Interviewer: The target is a bacterial DUF1330 domain-containing protein: MSDPTMYLIVNSTMIPGKMEQMQNYASQVTPLLLKGGGEMIARYGVVEQMNGEGGPKAIAVMKFPSGQAIKEALSTDEFKALSVLRDEAFSRVDQMICSAL

The starting minibinder has 76 residues: SIDELYIQLFVAVDNFQLSFIFFMEYLREVNDDDDDDDEDNDSALEDDLRYFIKQYREFTKQIAELLEAIEEELQQ

Structure prediction before any mutation:
């Protein structure tokens, strides 16, 4: 039994002054997600927070062949080792497995 | 291989796009009317601007090199 197609949605906010560190993280993490079967569907920049507080500044949507593929990609030692770079560059990273309705 | 070069091109474009998103956040915040000048925050945003300008120049060179490599691979 195969799982249905699922989406990894990532909300993020970069720490001001850390663009180089953000690039160091992004340049390493994106190839890992592609290797895990991910396909970049979209990136959005948040122009204006209309309601609420503390929303993200960037949104990424990646399509994966299954939710298990997402869980496996996020569980590799390679991905986990990047958490130090991630935390250095971002004040917010929310990683969510989502279905299309 | 040609597939590997296409992936490298995608990753380069994707990484630049992400930097552009955060750079555009910086430009929007420059117009923020703040009563207190935060010298540390101003310096951080200025560092991001300088880094982005440098990356834009590097990105154009990187893309040109990748496109040349792709053309050479396709001639096989």
């Amino acid at each position: 039994m195969s799982d249905p197609t699922m989406y990894l949605i990532v909300n993020s906010t970069m720490i001001p002054g850390k663009m180089e560190q953000m690039q160091n993280y992004a340049s390493q993490v994106t190839p890992l997600l592609l290797k895990g079967g991910g396909e970049m569907i979209a990136r959005y920049g948040v122009v204006e927070q209309m309601n609420g507080e503390g929303g993200p500044k960037a949104i990424a949507v990646m399509k994966f062949p299954s939710g298990q593929a997402i869980k496996e990609a996020l569980s590799t030692d390679e991905f986990k080792a990047l958490s130090v770079l991630r935390d250095e560059a971002f004040s917010r990273v929310d990683q969510m497995i989502c279905s299309a309705l | 291989s040609i597939d590997e070069l296409y992936i490298q091109l995608f990753v380069a474009v994707d990484n630049f796009q992400l930097s552009f998103i955060f750079f555009m956040e910086y430009l929007r915040e420059v117009n923020d009317d703040d009563d207190d000048d935060d010298e540390d925050n101003d310096s951080a945003l200025e560092d991001d601007l300088r880094y982005f300008i440098k990356q834009y120049r590097e990105f154009t060179k990187q893309i040109a090199e990748l496109l040349e490599a792709i053309e050479e691979e396709l001639q096989q």

Where do they meet?

Designer: The binder's first helix lies across target helix residues from Met19 to Leu34 and strand residues including Met14, Arg43 and Ala58. Its second helix reaches the target's Pro16 loop. All structures and outcomes here are computed, and none is confirmed by experiment.

Interviewer: What does L18H/Y51R do?

Designer: It scores below the start. Binder Leu18 packs against target Met22 and Arg43, and binder Tyr51 against target Met19, Glu20 and Gln23. The variant has no reliable pose, but polar histidine may suit that greasy methionine contact poorly.

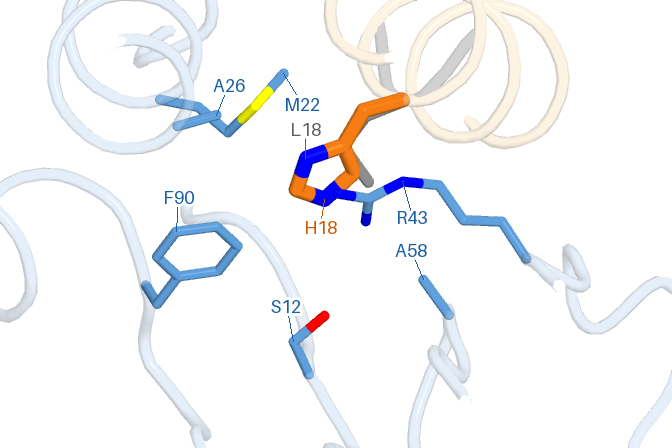
L18H near target Met22 and Arg43, with the old side chain gray, the new one orange and target residues blue. Dashes in these pictures mark polar contacts in a single prediction; some don't hold up in repeat predictions, and the text doesn't count them.

Interviewer: And V11W/N15S/F22R?

Designer: Predicted affinity is lower, and placement is uncertain. Binder Phe22 normally nestles among target Met14, Met22, Ala58 and Phe90, where burying a charge is probably costly. Tryptophan might also crowd target Pro31.

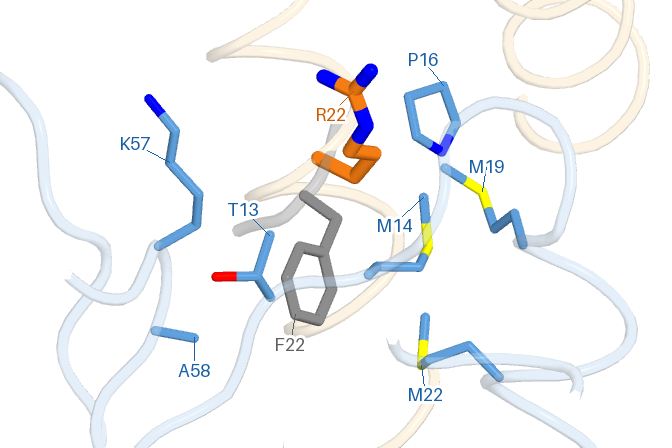
F22R beside target Met14, Met22 and Ala58.

Interviewer: What about V11A/A44D?

Designer: The pair is predicted to strengthen binding and becomes the best design so far. Binder Ala11 still touches target Pro31, while binder Ile7 gains target Pro31 and Lys35. Binder residue 44 leaves target Pro16. The smaller alanine may let the helix settle closer, though neither edit is tested alone.

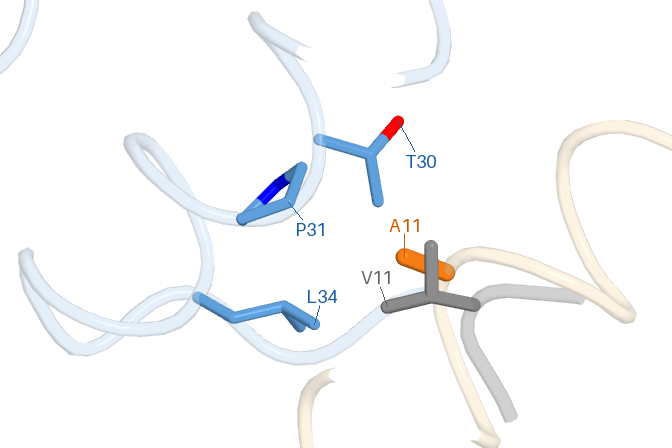
V11A with target Thr30, Pro31 and Leu34.

Interviewer: How does I21R/E25Q/E29L/Q55L fare?

Designer: It scores below the best design so far. Binder residue 21 loses its packing on target Arg43 and Gly45, and Leu29 cannot keep the salt bridge to target Lys57. Those losses seem to outweigh new hydrogen bonds from binder Gln25 to the target backbone.

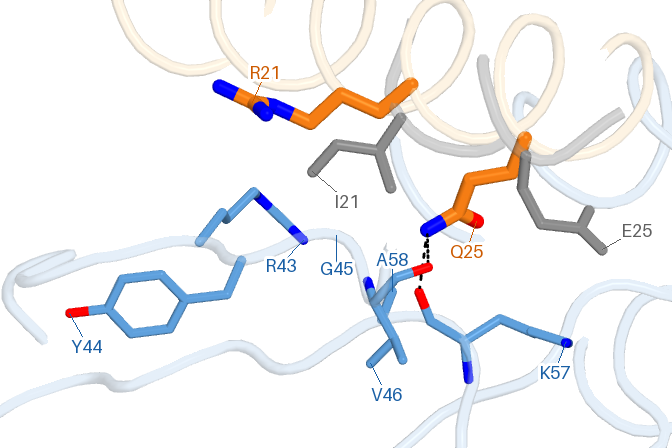
E25Q/I21R near target Arg43, Gly45, Val46 and Lys57.

Interviewer: And I7L/Q17I/Q62E?

Designer: This is predicted to bind worse. Binder Leu7 trades target Pro31 for Leu34, binder Ala11 also loses that proline, and Ile17 only grazes target Arg43. Binder residue 62 stays off the interface. A looser fit around the proline could be the cause.

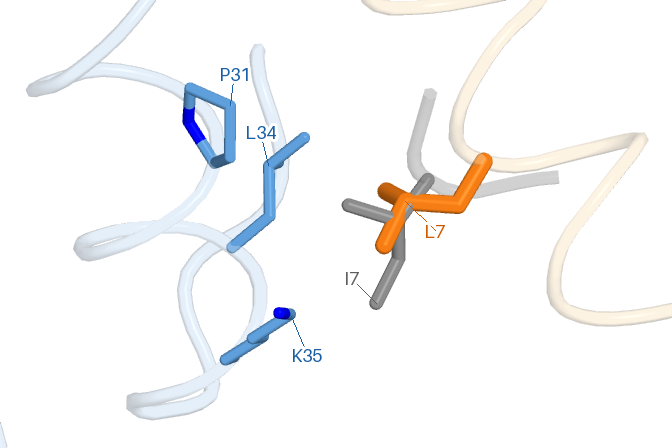
I7L beside target Pro31, Leu34 and Lys35.

Interviewer: What comes of N15L/R28F/E29W?

Designer: Predicted affinity drops. Binder Leu15 packs along the target helix but gives up a hydrogen bond to the backbone of target Gln23. The aromatics forfeit another to the backbone of target Val46, plus the salt bridge with target Lys57. Hydrophobic bulk appears a poor substitute for these polar links.

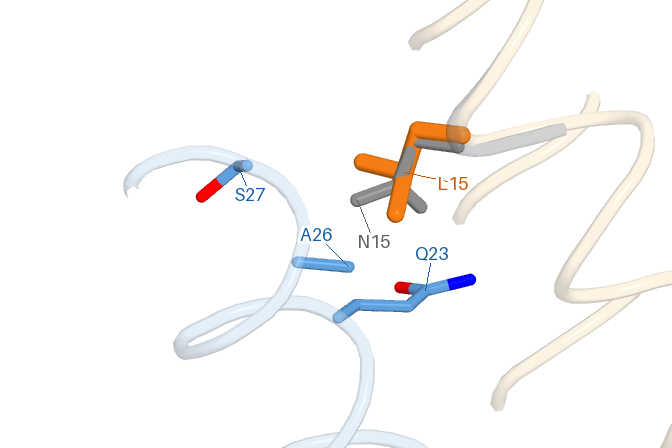
N15L against target Gln23, Ala26 and Ser27.

Interviewer: And Q17I/Q55F/T60K/K61I?

Designer: It scores about level, so the edits are not kept. Binder Phe55 rests on target Gln23 more fully than glutamine does, while Ile17 nearly loses target Arg43, and these may cancel. Binder residues 60 and 61 make no lasting contact.

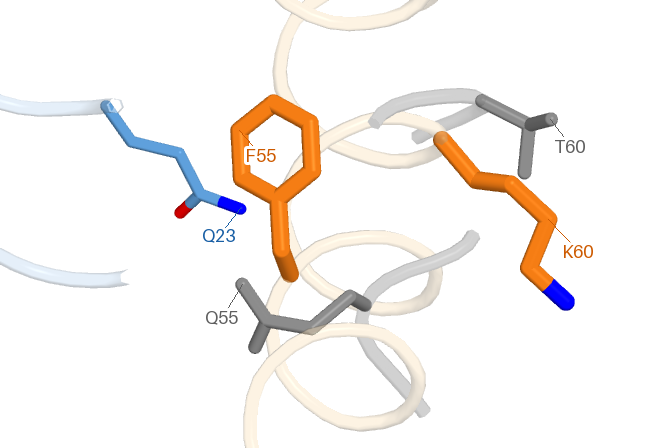
Q55F/T60K with target Gln23.

Interviewer: How about A11V/L18I/S19D/I21A?

Designer: It is predicted to bind far worse, with no trustworthy pose. The edits disturb binder Leu18's packing on target Met22, Ser19's hydrogen bond to target Gln23 and Ile21's cover of target Gly45. Restoring valine might hurt too, but the effects cannot be separated.

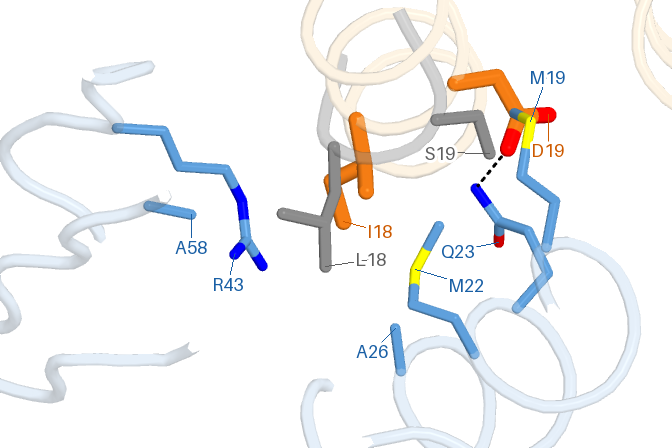
L18I/S19D near target Met22, Gln23 and Arg43.

Interviewer: And A11N/I21T/F22I?

Designer: Predicted affinity is much lower, and the model cannot place the binder confidently. Two hydrophobic contacts turn polar, and isoleucine probably cannot fill the target pocket around Met14 and Met22 as a flat ring does.

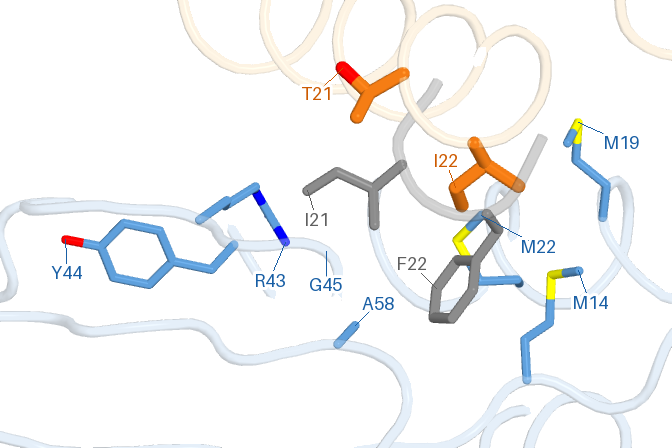
F22I/I21T near target Met14, Met22, Gly45 and Ala58.

Interviewer: What does I7V/L18M/F22L do?

Designer: It scores far below the best design so far, leaving no dependable contacts to inspect. All three replacements are hydrophobic, which suggests that shape matters too, whether against target Pro31 or around target Met22.

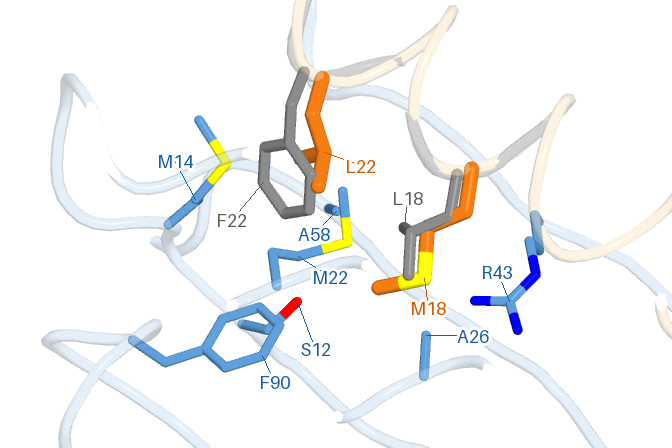
F22L/L18M beside target Met14, Met22 and Phe90.

Interviewer: And N15P/Q17N/R28K?

Designer: These are predicted to weaken binding greatly, and the pose is unresolved. Proline may kink the binder helix where Asn15 bonds to target Gln23. The shorter asparagine and lysine may also miss target Arg43 and Val46.

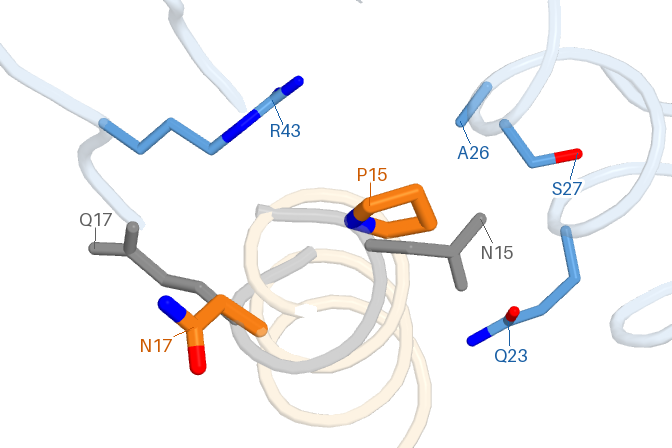
N15P/Q17N near target Gln23, Ser27 and Arg43.

Interviewer: What about E25A/S43E/L49Y/Y51A?

Designer: Predicted affinity is higher, and all four edits carry forward. Binder Tyr51 only brushes target Glu20 by this stage, whereas Ala51 packs on target Met19 and Glu20 and its backbone bonds to target Gln23. Removing bulk plausibly allows a closer approach. Binder Ala25 keeps touching target Lys57, and residues 43 and 49 stay clear of the target.

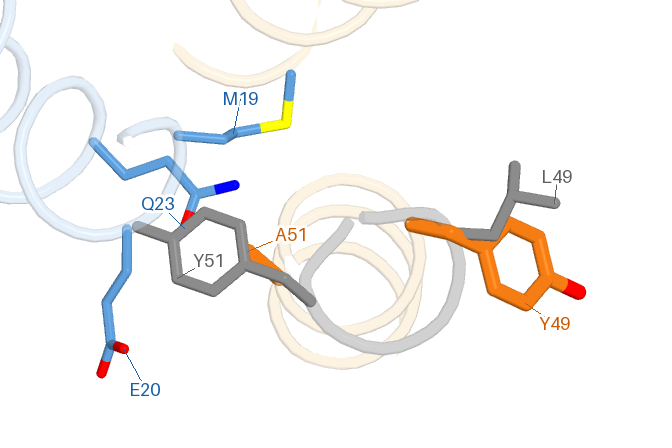
Y51A/L49Y with target Met19, Glu20 and Gln23, the old binder laid onto the new pose.

Interviewer: And Y26E/E29D/K61I?

Designer: This is predicted to bind better and becomes the best design so far. Binder Glu26 retains target Pro16, Asp29 retains the salt bridge to target Lys57, and Ile61 makes no steady contact. Binder Phe10 picks up target Thr30 and Asn15 switches partners, but the contacts do not clearly explain the gain.

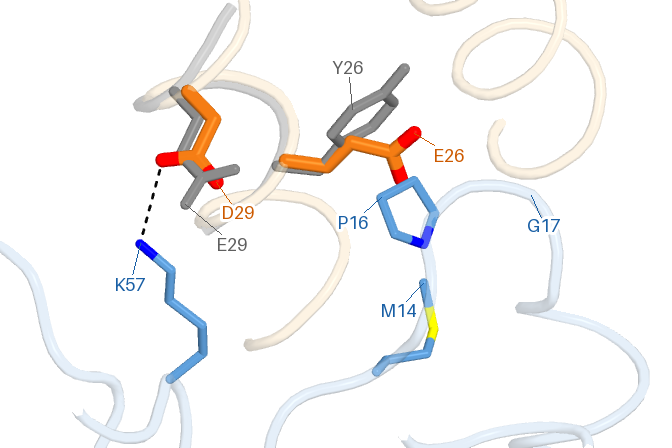
Y26E/E29D near target Pro16 and Lys57.

Interviewer: How does D42K/Q55F/L74E fare?

Designer: It scores above the best design so far and replaces it. Binder Phe55 packs on target Gln23, giving up glutamine's hydrogen bond, while binder residues 42 and 74 lie off the interface. Q55F also appears in the trial that scores level, so any benefit may depend on context or come from the other edits.

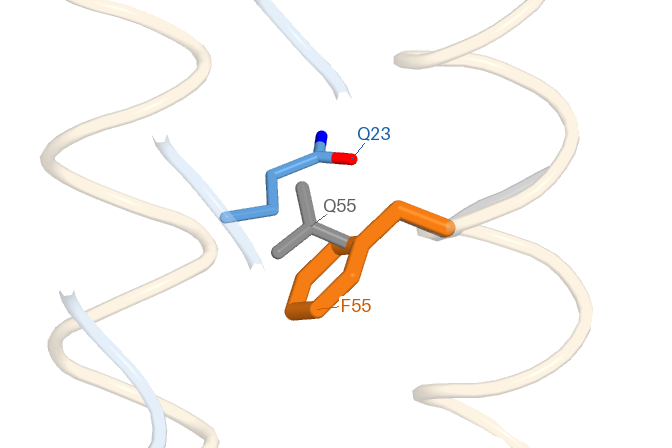
Q55F beside target Gln23.

Interviewer: And I7S/I21V/F52Q?

Designer: The set is predicted to weaken binding. Binder Ser7 loses target Pro31 and Lys35, binder Glu4 loses its salt bridge to that lysine, and Val21 keeps target Gly45 but not Ala58. A new hydrogen bond from binder Gln52 to target Gln23 apparently cannot compensate.

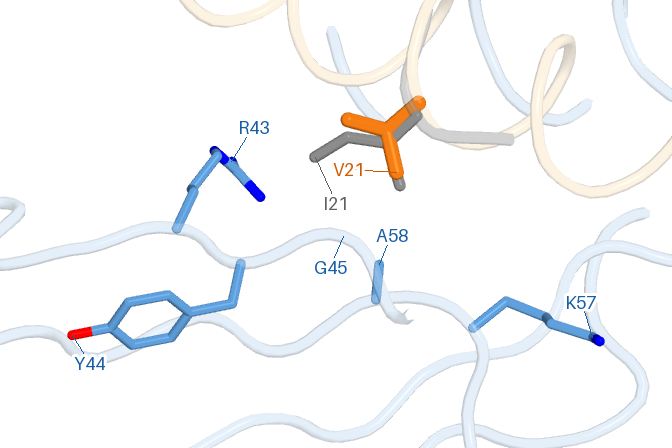
I21V near target Gly45 and Ala58.

Interviewer: What comes of L18Y/F22W/A51M/F52Q?

Designer: Predicted affinity is far lower. Binder Tyr18 adds a hydrogen bond to target Ser12, and Trp22 reaches target Met19. Yet binder Asn15 loses target Gln23, Ile21 loses target Gly45, and residues 51 and 52 lose touch altogether. The larger side chains may prop the binder away.

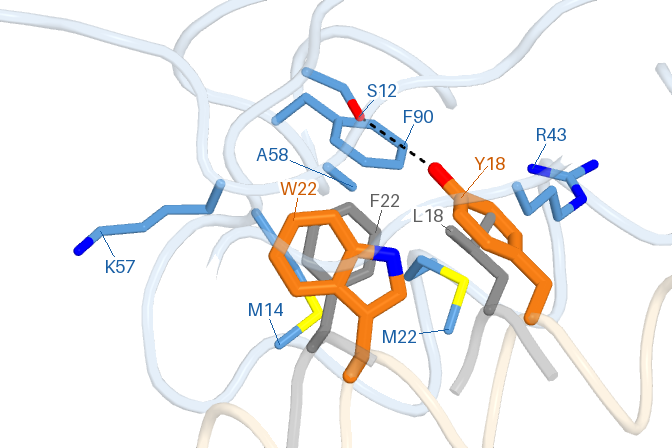
F22W/L18Y among target Ser12, Met14, Met22 and Phe90.

Interviewer: And A11P/F23M/E26D/A51E?

Designer: It is predicted to bind worse. Binder Glu51 puts a negative charge near target Glu20, and Asp26 scarcely reaches target Pro16, although Met23 packs on target Met19. Proline may distort the first helix, since binder Glu4 and Ile7 both lose target Lys35.

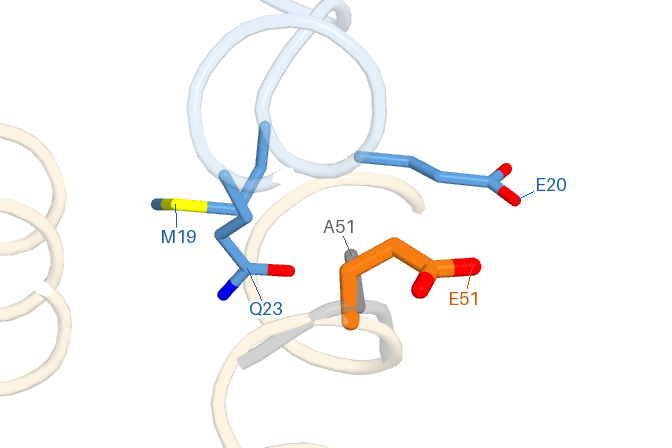
A51E with target Met19, Glu20 and Gln23.

Interviewer: Which design is best overall?

Designer: The one combining V11A/A44D, E25A/S43E/L49Y/Y51A, Y26E/E29D/K61I and D42K/Q55F/L74E. It scores far above the start, with a confidently predicted interface: SIDELYIQLFAAVDNFQLSFIFFMAELRDVNDDDDDDDEDNKEDLEDDYRAFIKFYREFTIQIAELLEAIEEEEQQ

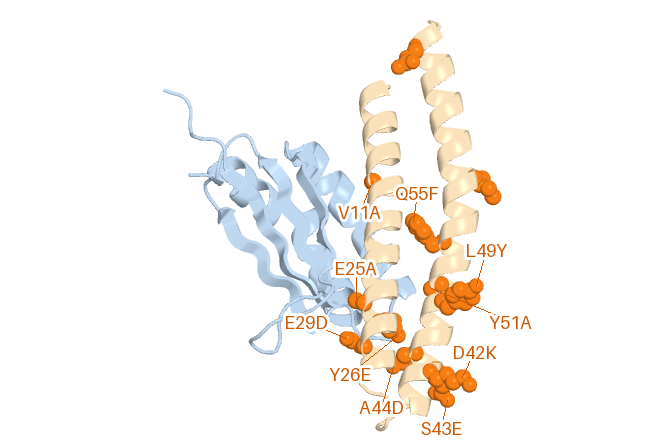
The final complex, with the target pale blue, the binder pale orange and side chains that differ from the start as orange spheres.

Interviewer: What does this target want from a binder?

Designer: The predictions favor a closely fitted hydrophobic core: binder Phe22 among target Met14, Met22 and Phe90, Leu18 against target Met22 and Arg43, Ile21 over target Gly45, and Ile7 by target Pro31. They favor alanine at binder positions 11 and 51, where the helices meet closely.

Around that core, the favored design pairs binder Glu4, Asp14 and Asp29 with target Lys35, Arg43 and Lys57, and binder Lys54 with target Glu20. Binder Asn15, Arg28 and Asp48 hydrogen-bond to the target backbone.

Since edits always come in groups, single-position lessons remain inferences. Still, the predictions argue against resizing or charging the core, trading polar links for hydrophobic bulk, putting proline in the first helix, and placing an acid beside target Glu20.